# A small β-sheet binder for an archaeal ribonuclease III

This site asks a binder to bury a broad, greasy stretch of helical surface without stranding the charged side chains around it or the backbone polar groups of a neighbouring loop. The target is ribonuclease III from Euryarchaeota, possibly just one domain of it. All structures and binding outcomes here are computational predictions, presumably reasonable but not measured.

Target sequence: MEESRKKQLLNILSGPYFRIETTTEEALALYNTALMHSSLANEMKQRGIKRDDYERLEFFGNYLLEFIVAKHLYSTTYLPQGDMSTRLKVTENYNLADIVMKYALGLDDAVLLSKGTPLTDSIIADTFEAFIGAIYHNASPEKSEK

Starting binder: MSDDDDDDSITKIVLKNPDGDEMRIFFVRYKGKLYNFLTFDDEEEEFREYLSNYPEELAEKVLSLQ

Predicted complex (target, then binder):
């Protein structure tokens, strides 16, 4: 990973919102994967360079956010299922993309896309979920061992 | 297993909803386990009560960063 890219990732991580100041090369590689759109990963694959895209991390991060919100609603309220389902809308793509842009988290500027691929709200939201998944994985006891 | 003090950590993720409420997510490594918590600005009393079901030292770490 190039030094300019490492500096960009460290700046995002150490910001006032994520507050992560220490990371390994392995952890940085996972954060970089969380920002890899399939358009660029596929382009690199056509050139014989294998790179994972963010889709597996996105799946994990989406479930993680929904679980955290659902756990909160169950543990702290007596709302019926329908009202809890309505509250889960805080994890919808439009809201996540808005948060990334409004609070200048830097993820939108850091997404790795093929040259012809427009940055959309859906891509911004997907990479946010993937990035949260990467943060959680890197904080995990199994991962931080050794 | 690692020593408790060596492995403990806390990560705070602060996000605002479109409605203006601040959503706070905590990833807390405490005594070899990873916990996650979420709260909103207007739920401080509820959050304190919820955390009372957890070890006092863990709850104090989270509340110090809310």

The 66-residue binder lays three strands across the site. Each mutant is built on the template, meaning the best design so far, and compared with it. Mutations are always in the binder, and target residues are marked as such.

## The sheet against the helices

We begin with F27W/R29K/L34V. On the second strand, F27 sits among target I68, I132, I135 and Y136, while R29 touches target P141 and hydrogen-bonds to target S144. On the third, L34 covers target Y136, A139, S140 and P141. The mutant ranks worse and is dropped. The model cannot place it reliably, so there are no new contacts to read. The indole may be too large, or valine too short, but the three effects cannot be separated.

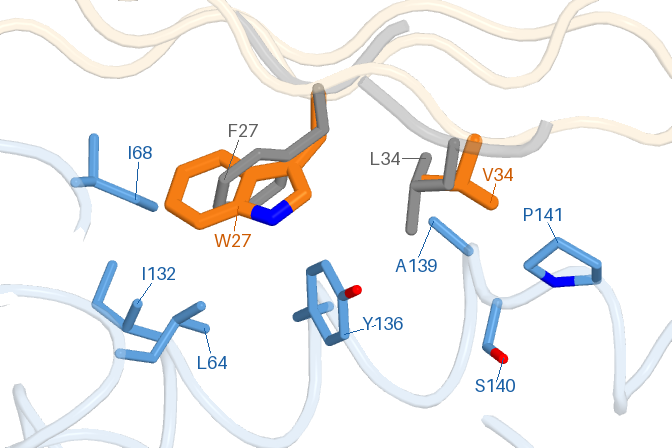
F27W and L34V near target I68, I132, Y136 and P141, with old side chains in gray, new ones in orange and target residues in blue. Only one of the repeated predictions is pictured each time, with dashes for its possible hydrogen bonds; the text goes by what most predictions agree on, which may be fewer bonds.

In K16E/L34F/N36E, position 34 changes along with two polar residues. K16, on the first strand, only grazes target I99 and Y103, and N36, on the third, touches target I68 and hydrogen-bonds to target K71. The combination is predicted to improve binding and becomes the template. E16 forms a salt bridge with target K102, hydrogen-bonds to target Y103 and rests on target I99. E36 pairs with target K71, and F34 keeps the leucine's partners. Matching carboxylates to lysines is the likely benefit, though no single mutation can claim it.

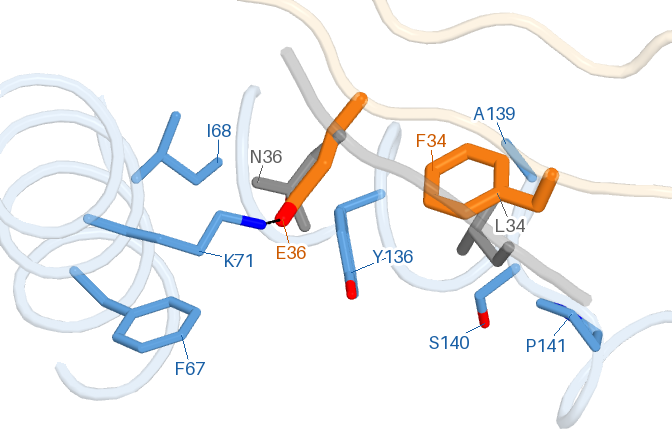
L34F and N36E with target I68, K71, Y136 and P141.

F27Y/E36I/D42E alters the phenylalanine in the hydrophobic patch, the glutamate paired with target K71, and a loop aspartate paired with target R87. It is predicted to bind far worse, and no trustworthy complex emerges. Isoleucine cannot make a salt bridge, and the tyrosine hydroxyl may be buried without a partner, but either explanation is conjecture.

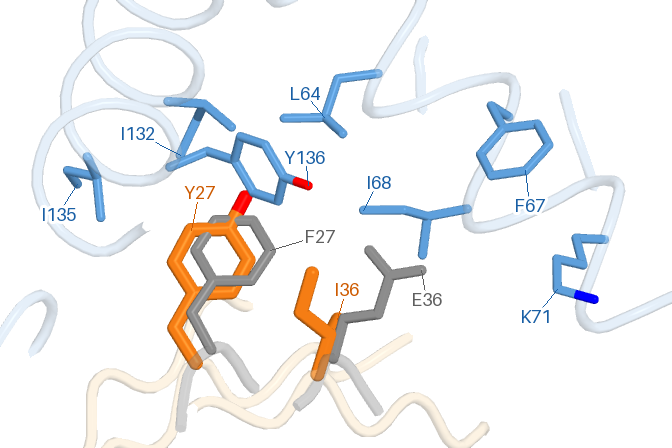
F27Y and E36I with target I68, K71, I132 and Y136.

## The rim at target A139

R29A truncates an arginine that, in this template, lies against target A139 and hydrogen-bonds both to its backbone and to target S144. The mutant ranks worse. Alanine hardly reaches target A139, and the lost hydrogen bonds probably account for the cost.

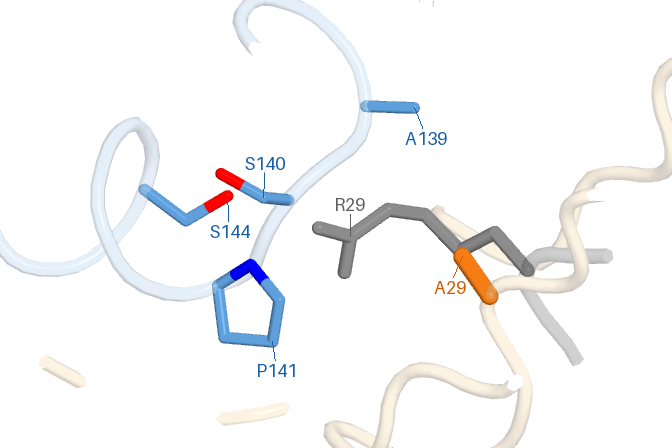
R29A beside target A139, S140, P141 and S144.

R29L replaces the same hydrogen-bonding arginine with a sizeable hydrocarbon. This is predicted to impair binding, so R29 stays. Leucine, like alanine, only brushes target A139. Together the two mutants suggest that this rim needs reach and a hydrogen-bond donor, which nonpolar bulk cannot supply.

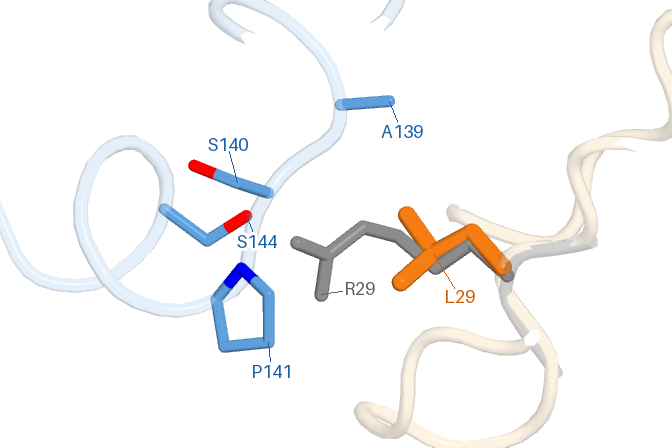
R29L beside target A139, P141 and S144.

## The first strand and its surroundings

L15A shortens a first-strand leucine that nestles among target V90, I99 and F128. The result is predicted to bind worse. Alanine keeps only target I99, and binder E16 and F34 each lose some packing. The leucine presumably fills a hydrophobic hollow that a methyl group leaves partly empty.

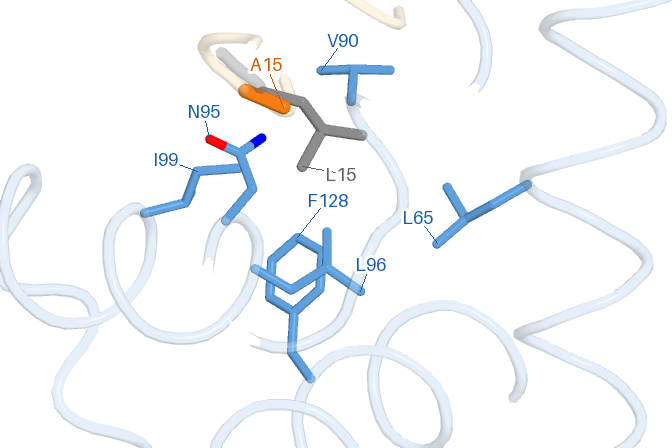
L15A among target V90, I99 and F128.

Next door, E16R reverses the charge of the residue that engages target I99, K102 and Y103. The reversal ranks worse. R16 finds a backbone hydrogen bond to target N95, but its positive charge lies close to target K102, and binder K12 loses its backbone bond to target Y17. Exchanging attraction for repulsion is the likely cause, which supports a real contribution from E16.

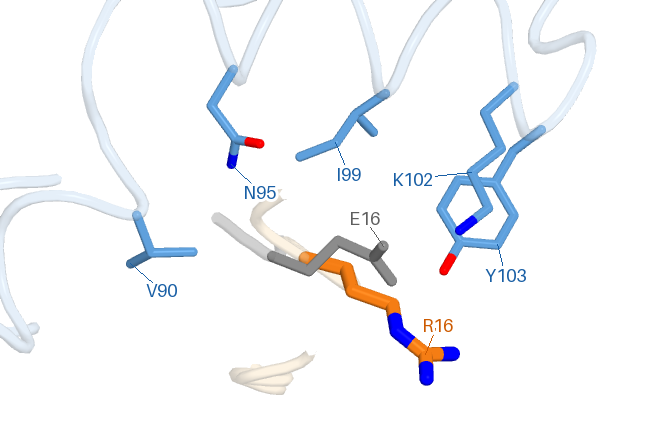
E16R near target N95, I99, K102 and Y103.

K12L changes a residue whose only contact is a backbone-to-backbone hydrogen bond with Y17 in the target loop. It is predicted to bind far better and is carried forward. L12 keeps that bond and adds side-chain packing against the tyrosine. Elsewhere, binder F40 gains contact with target V90 as binder L15 loses it. Leucine probably provides a good nonpolar partner for the ring and may also shelter the backbone bond from water.

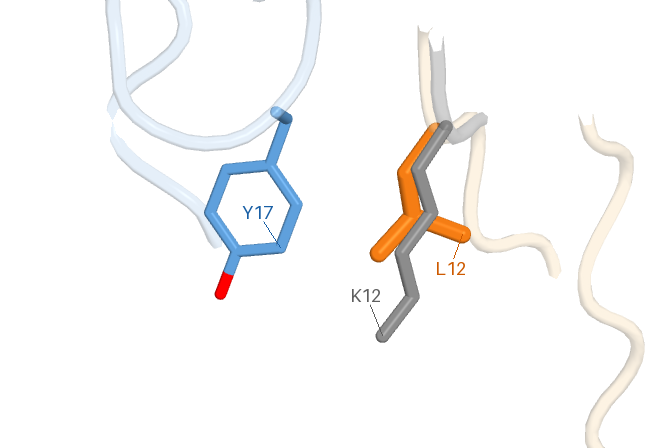
K12L against target Y17.

L12P puts proline in place of that leucine, which holds target Y17 through both backbone and side chain. The mutant ranks far worse. P12 touches target R19 instead, the bond to target Y17 disappears, and binder I10 loses its backbone bond to target R19. Binder T11, I13 and I25 pick up packing, evidently too little to compensate. Proline has no amide hydrogen and fits strands poorly, so it likely disrupts the pairing with the loop.

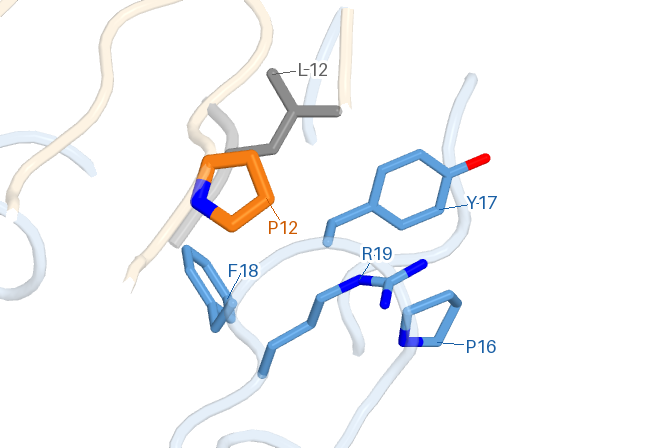
L12P alongside target Y17, F18 and R19.

One residue earlier, T11E replaces a threonine that leans on target F18 and hydrogen-bonds to its backbone. The mutation is predicted to impair binding severely, and the model no longer settles on a docking. Threonine is compact, favors strands and has a hydroxyl to donate. Glutamate may instead force an unpaired charge into a largely nonpolar corner.

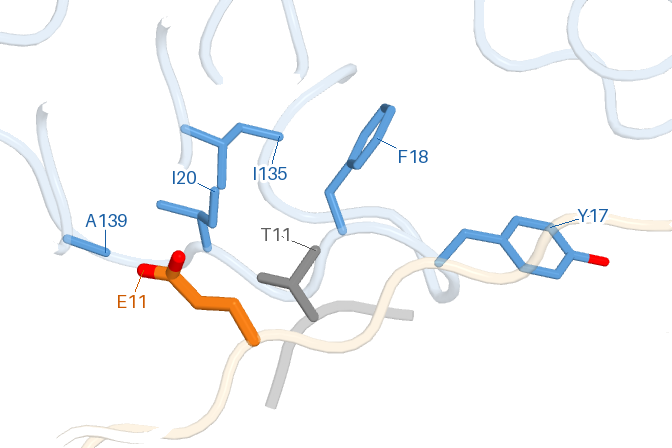
T11E near target Y17, F18, I20 and I135.

L12A/E43L combines the position against target Y17 with a loop glutamate that hydrogen-bonds to target H72 and forms a salt bridge with target R87. The pair ranks worse. A12 preserves the backbone bond but loses the ring contact, and L43 merely rests against target R87. Binder L38 and F40 also loosen their hold on target H72. Both mutations remove plausible interactions, so the cost cannot be assigned to one.

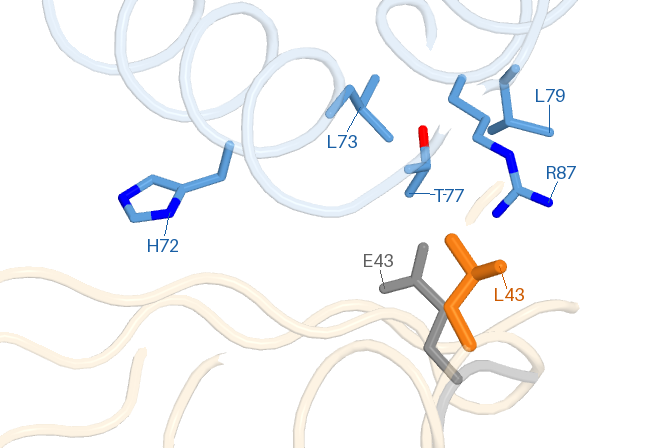
E43L with target H72, L73 and R87.

E16V/L38F/L65A spans the interface. E16 is the partner of target K102 and Y103. L38, on the third strand, lies across target I68, V69 and H72, with a backbone hydrogen bond to the histidine. Binder L65, near the C-terminus, touches target R19. The mutant is predicted to bind much worse. V16 touches target Y103 and makes a backbone bond to target N95, but the salt bridge is gone. F38 keeps the leucine's contacts, and A65 makes a backbone bond to target R19. Meanwhile binder I10 loses its bond to that arginine, and binder L12 comes off target Y17. The lost charge pair and the disturbed first strand could both contribute.

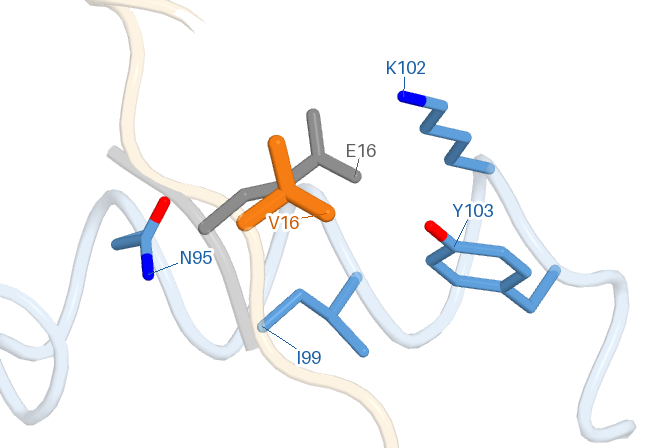
E16V near target N95, K102 and Y103.

## The second and third strands

F34L restores the original residue where phenylalanine covers target Y136, A139, S140 and P141. Predicted binding is essentially unchanged, and the template keeps F34. Leucine retains all of these partners except the proline. Either large hydrophobe seems adequate, which hints that the earlier gain from K16E/L34F/N36E owed more to its glutamates.

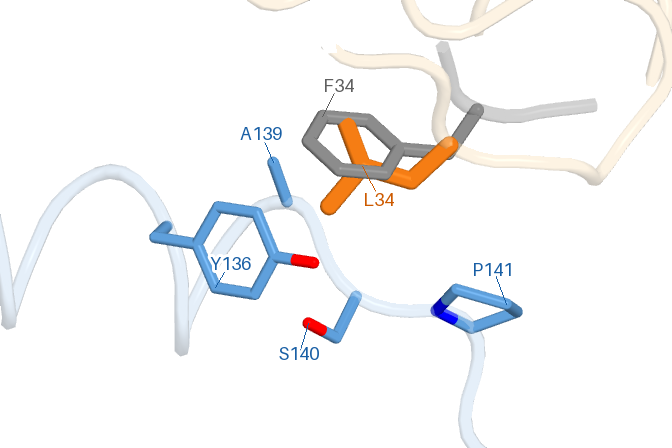
F34L over target Y136, A139, S140 and P141.

F27L/R29N shrinks both the ring among target I68, I132, I135 and Y136 and the arginine bonded to target A139 and S144. This mutant ranks worse. L27 only skims the patch, and N29 makes faint contact with target A139, without the hydrogen bonds. Both seem too small for their sites, although replacing R29 is costly even alone, so the share due to F27L is uncertain.

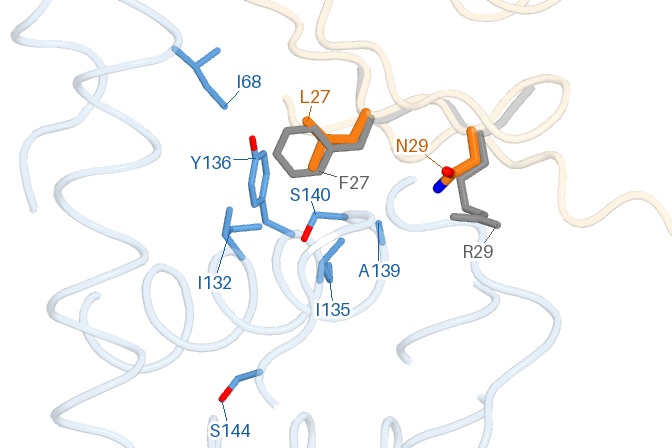
F27L and R29N with target I68, I132, Y136, A139 and S144.

L38W enlarges the residue lying across target I68, V69 and H72. It is predicted to impair binding. The indole touches target I68, K71 and H72, but the contact with target V69 and the backbone bond to the histidine are lost. Binder E36 also loses its salt bridge to target K71, and binder F27 its contact with target I132. The large ring probably displaces the sheet from its seat on the helices.

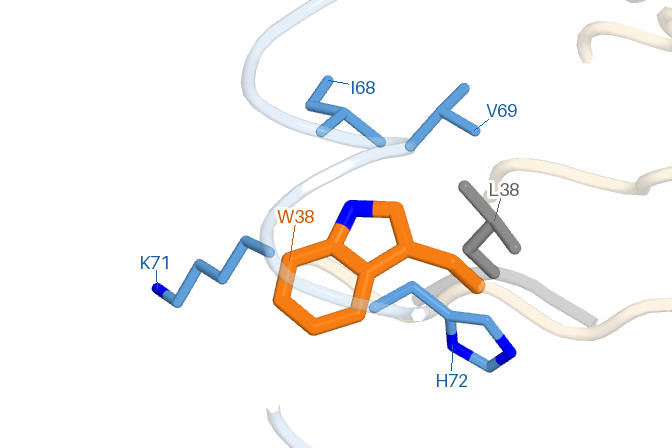
L38W against target I68, V69, K71 and H72.

L38A/L65V trims that same leucine on target I68, V69 and H72, together with the one touching target R19. The double mutant is predicted to bind better and becomes the template. A38 touches only target H72 and keeps the backbone bond, while V65 stays on target R19. New packing appears between binder L15 and target V90, binder E16 and target Y103, and binder M23 and target H72. A smaller residue at 38 may let the sheet settle closer, consistent with the tryptophan result, but the valine's contribution is not isolated.

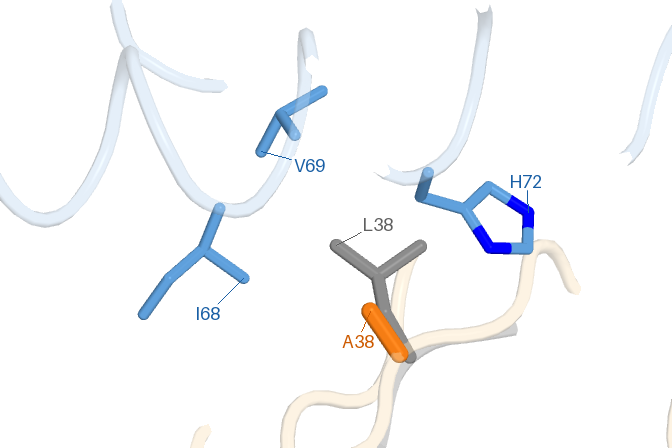
L38A beside target I68, V69 and H72.

## What this target wants

The best design overall carries K12L/K16E/L34F/N36E/L38A/L65V. It ranks far better than the starting binder, and its interface is modelled with confidence.

Final binder: MSDDDDDDSITLIVLENPDGDEMRIFFVRYKGKFYEFATFDDEEEEFREYLSNYPEELAEKVLSVQ

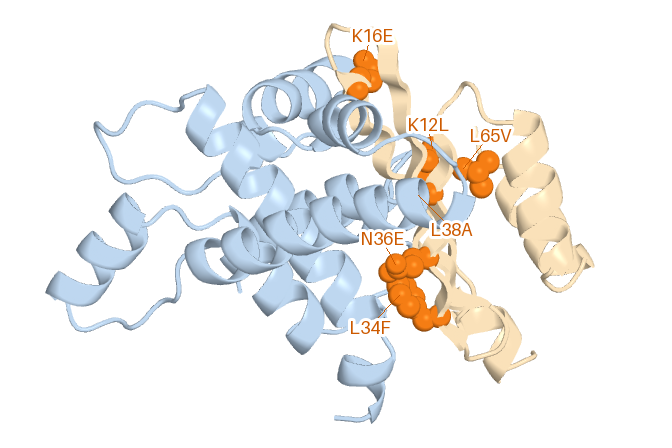
The whole final complex, with the target in pale blue, the binder in pale orange and side chains that differ from the start as orange spheres.

The predictions favor a first strand that pairs with target residues 17 to 19, with threonine at binder position 11 and leucine at 12 to cover target Y17. They favor hydrophobes that fit their sites: L15 against target V90 and F128, F27 among target I68, I132, I135 and Y136, and either phenylalanine or leucine at 34. Position 38 appears to do well with a small side chain that preserves its backbone bond to target H72.

Around this core, the modelled interface prefers complementary polar groups, with E16 facing target K102 and R29 reaching the backbone of target A139. E36 at target K71 and the acidic loop residues D42 and E43 near target R87 and H72 fit the same pattern, though they were changed only in combinations.

The predictions argue against proline at 12, glutamate at 11, a positive charge at 16, alanine at 15, short or nonpolar replacements for R29, and tryptophan at 38.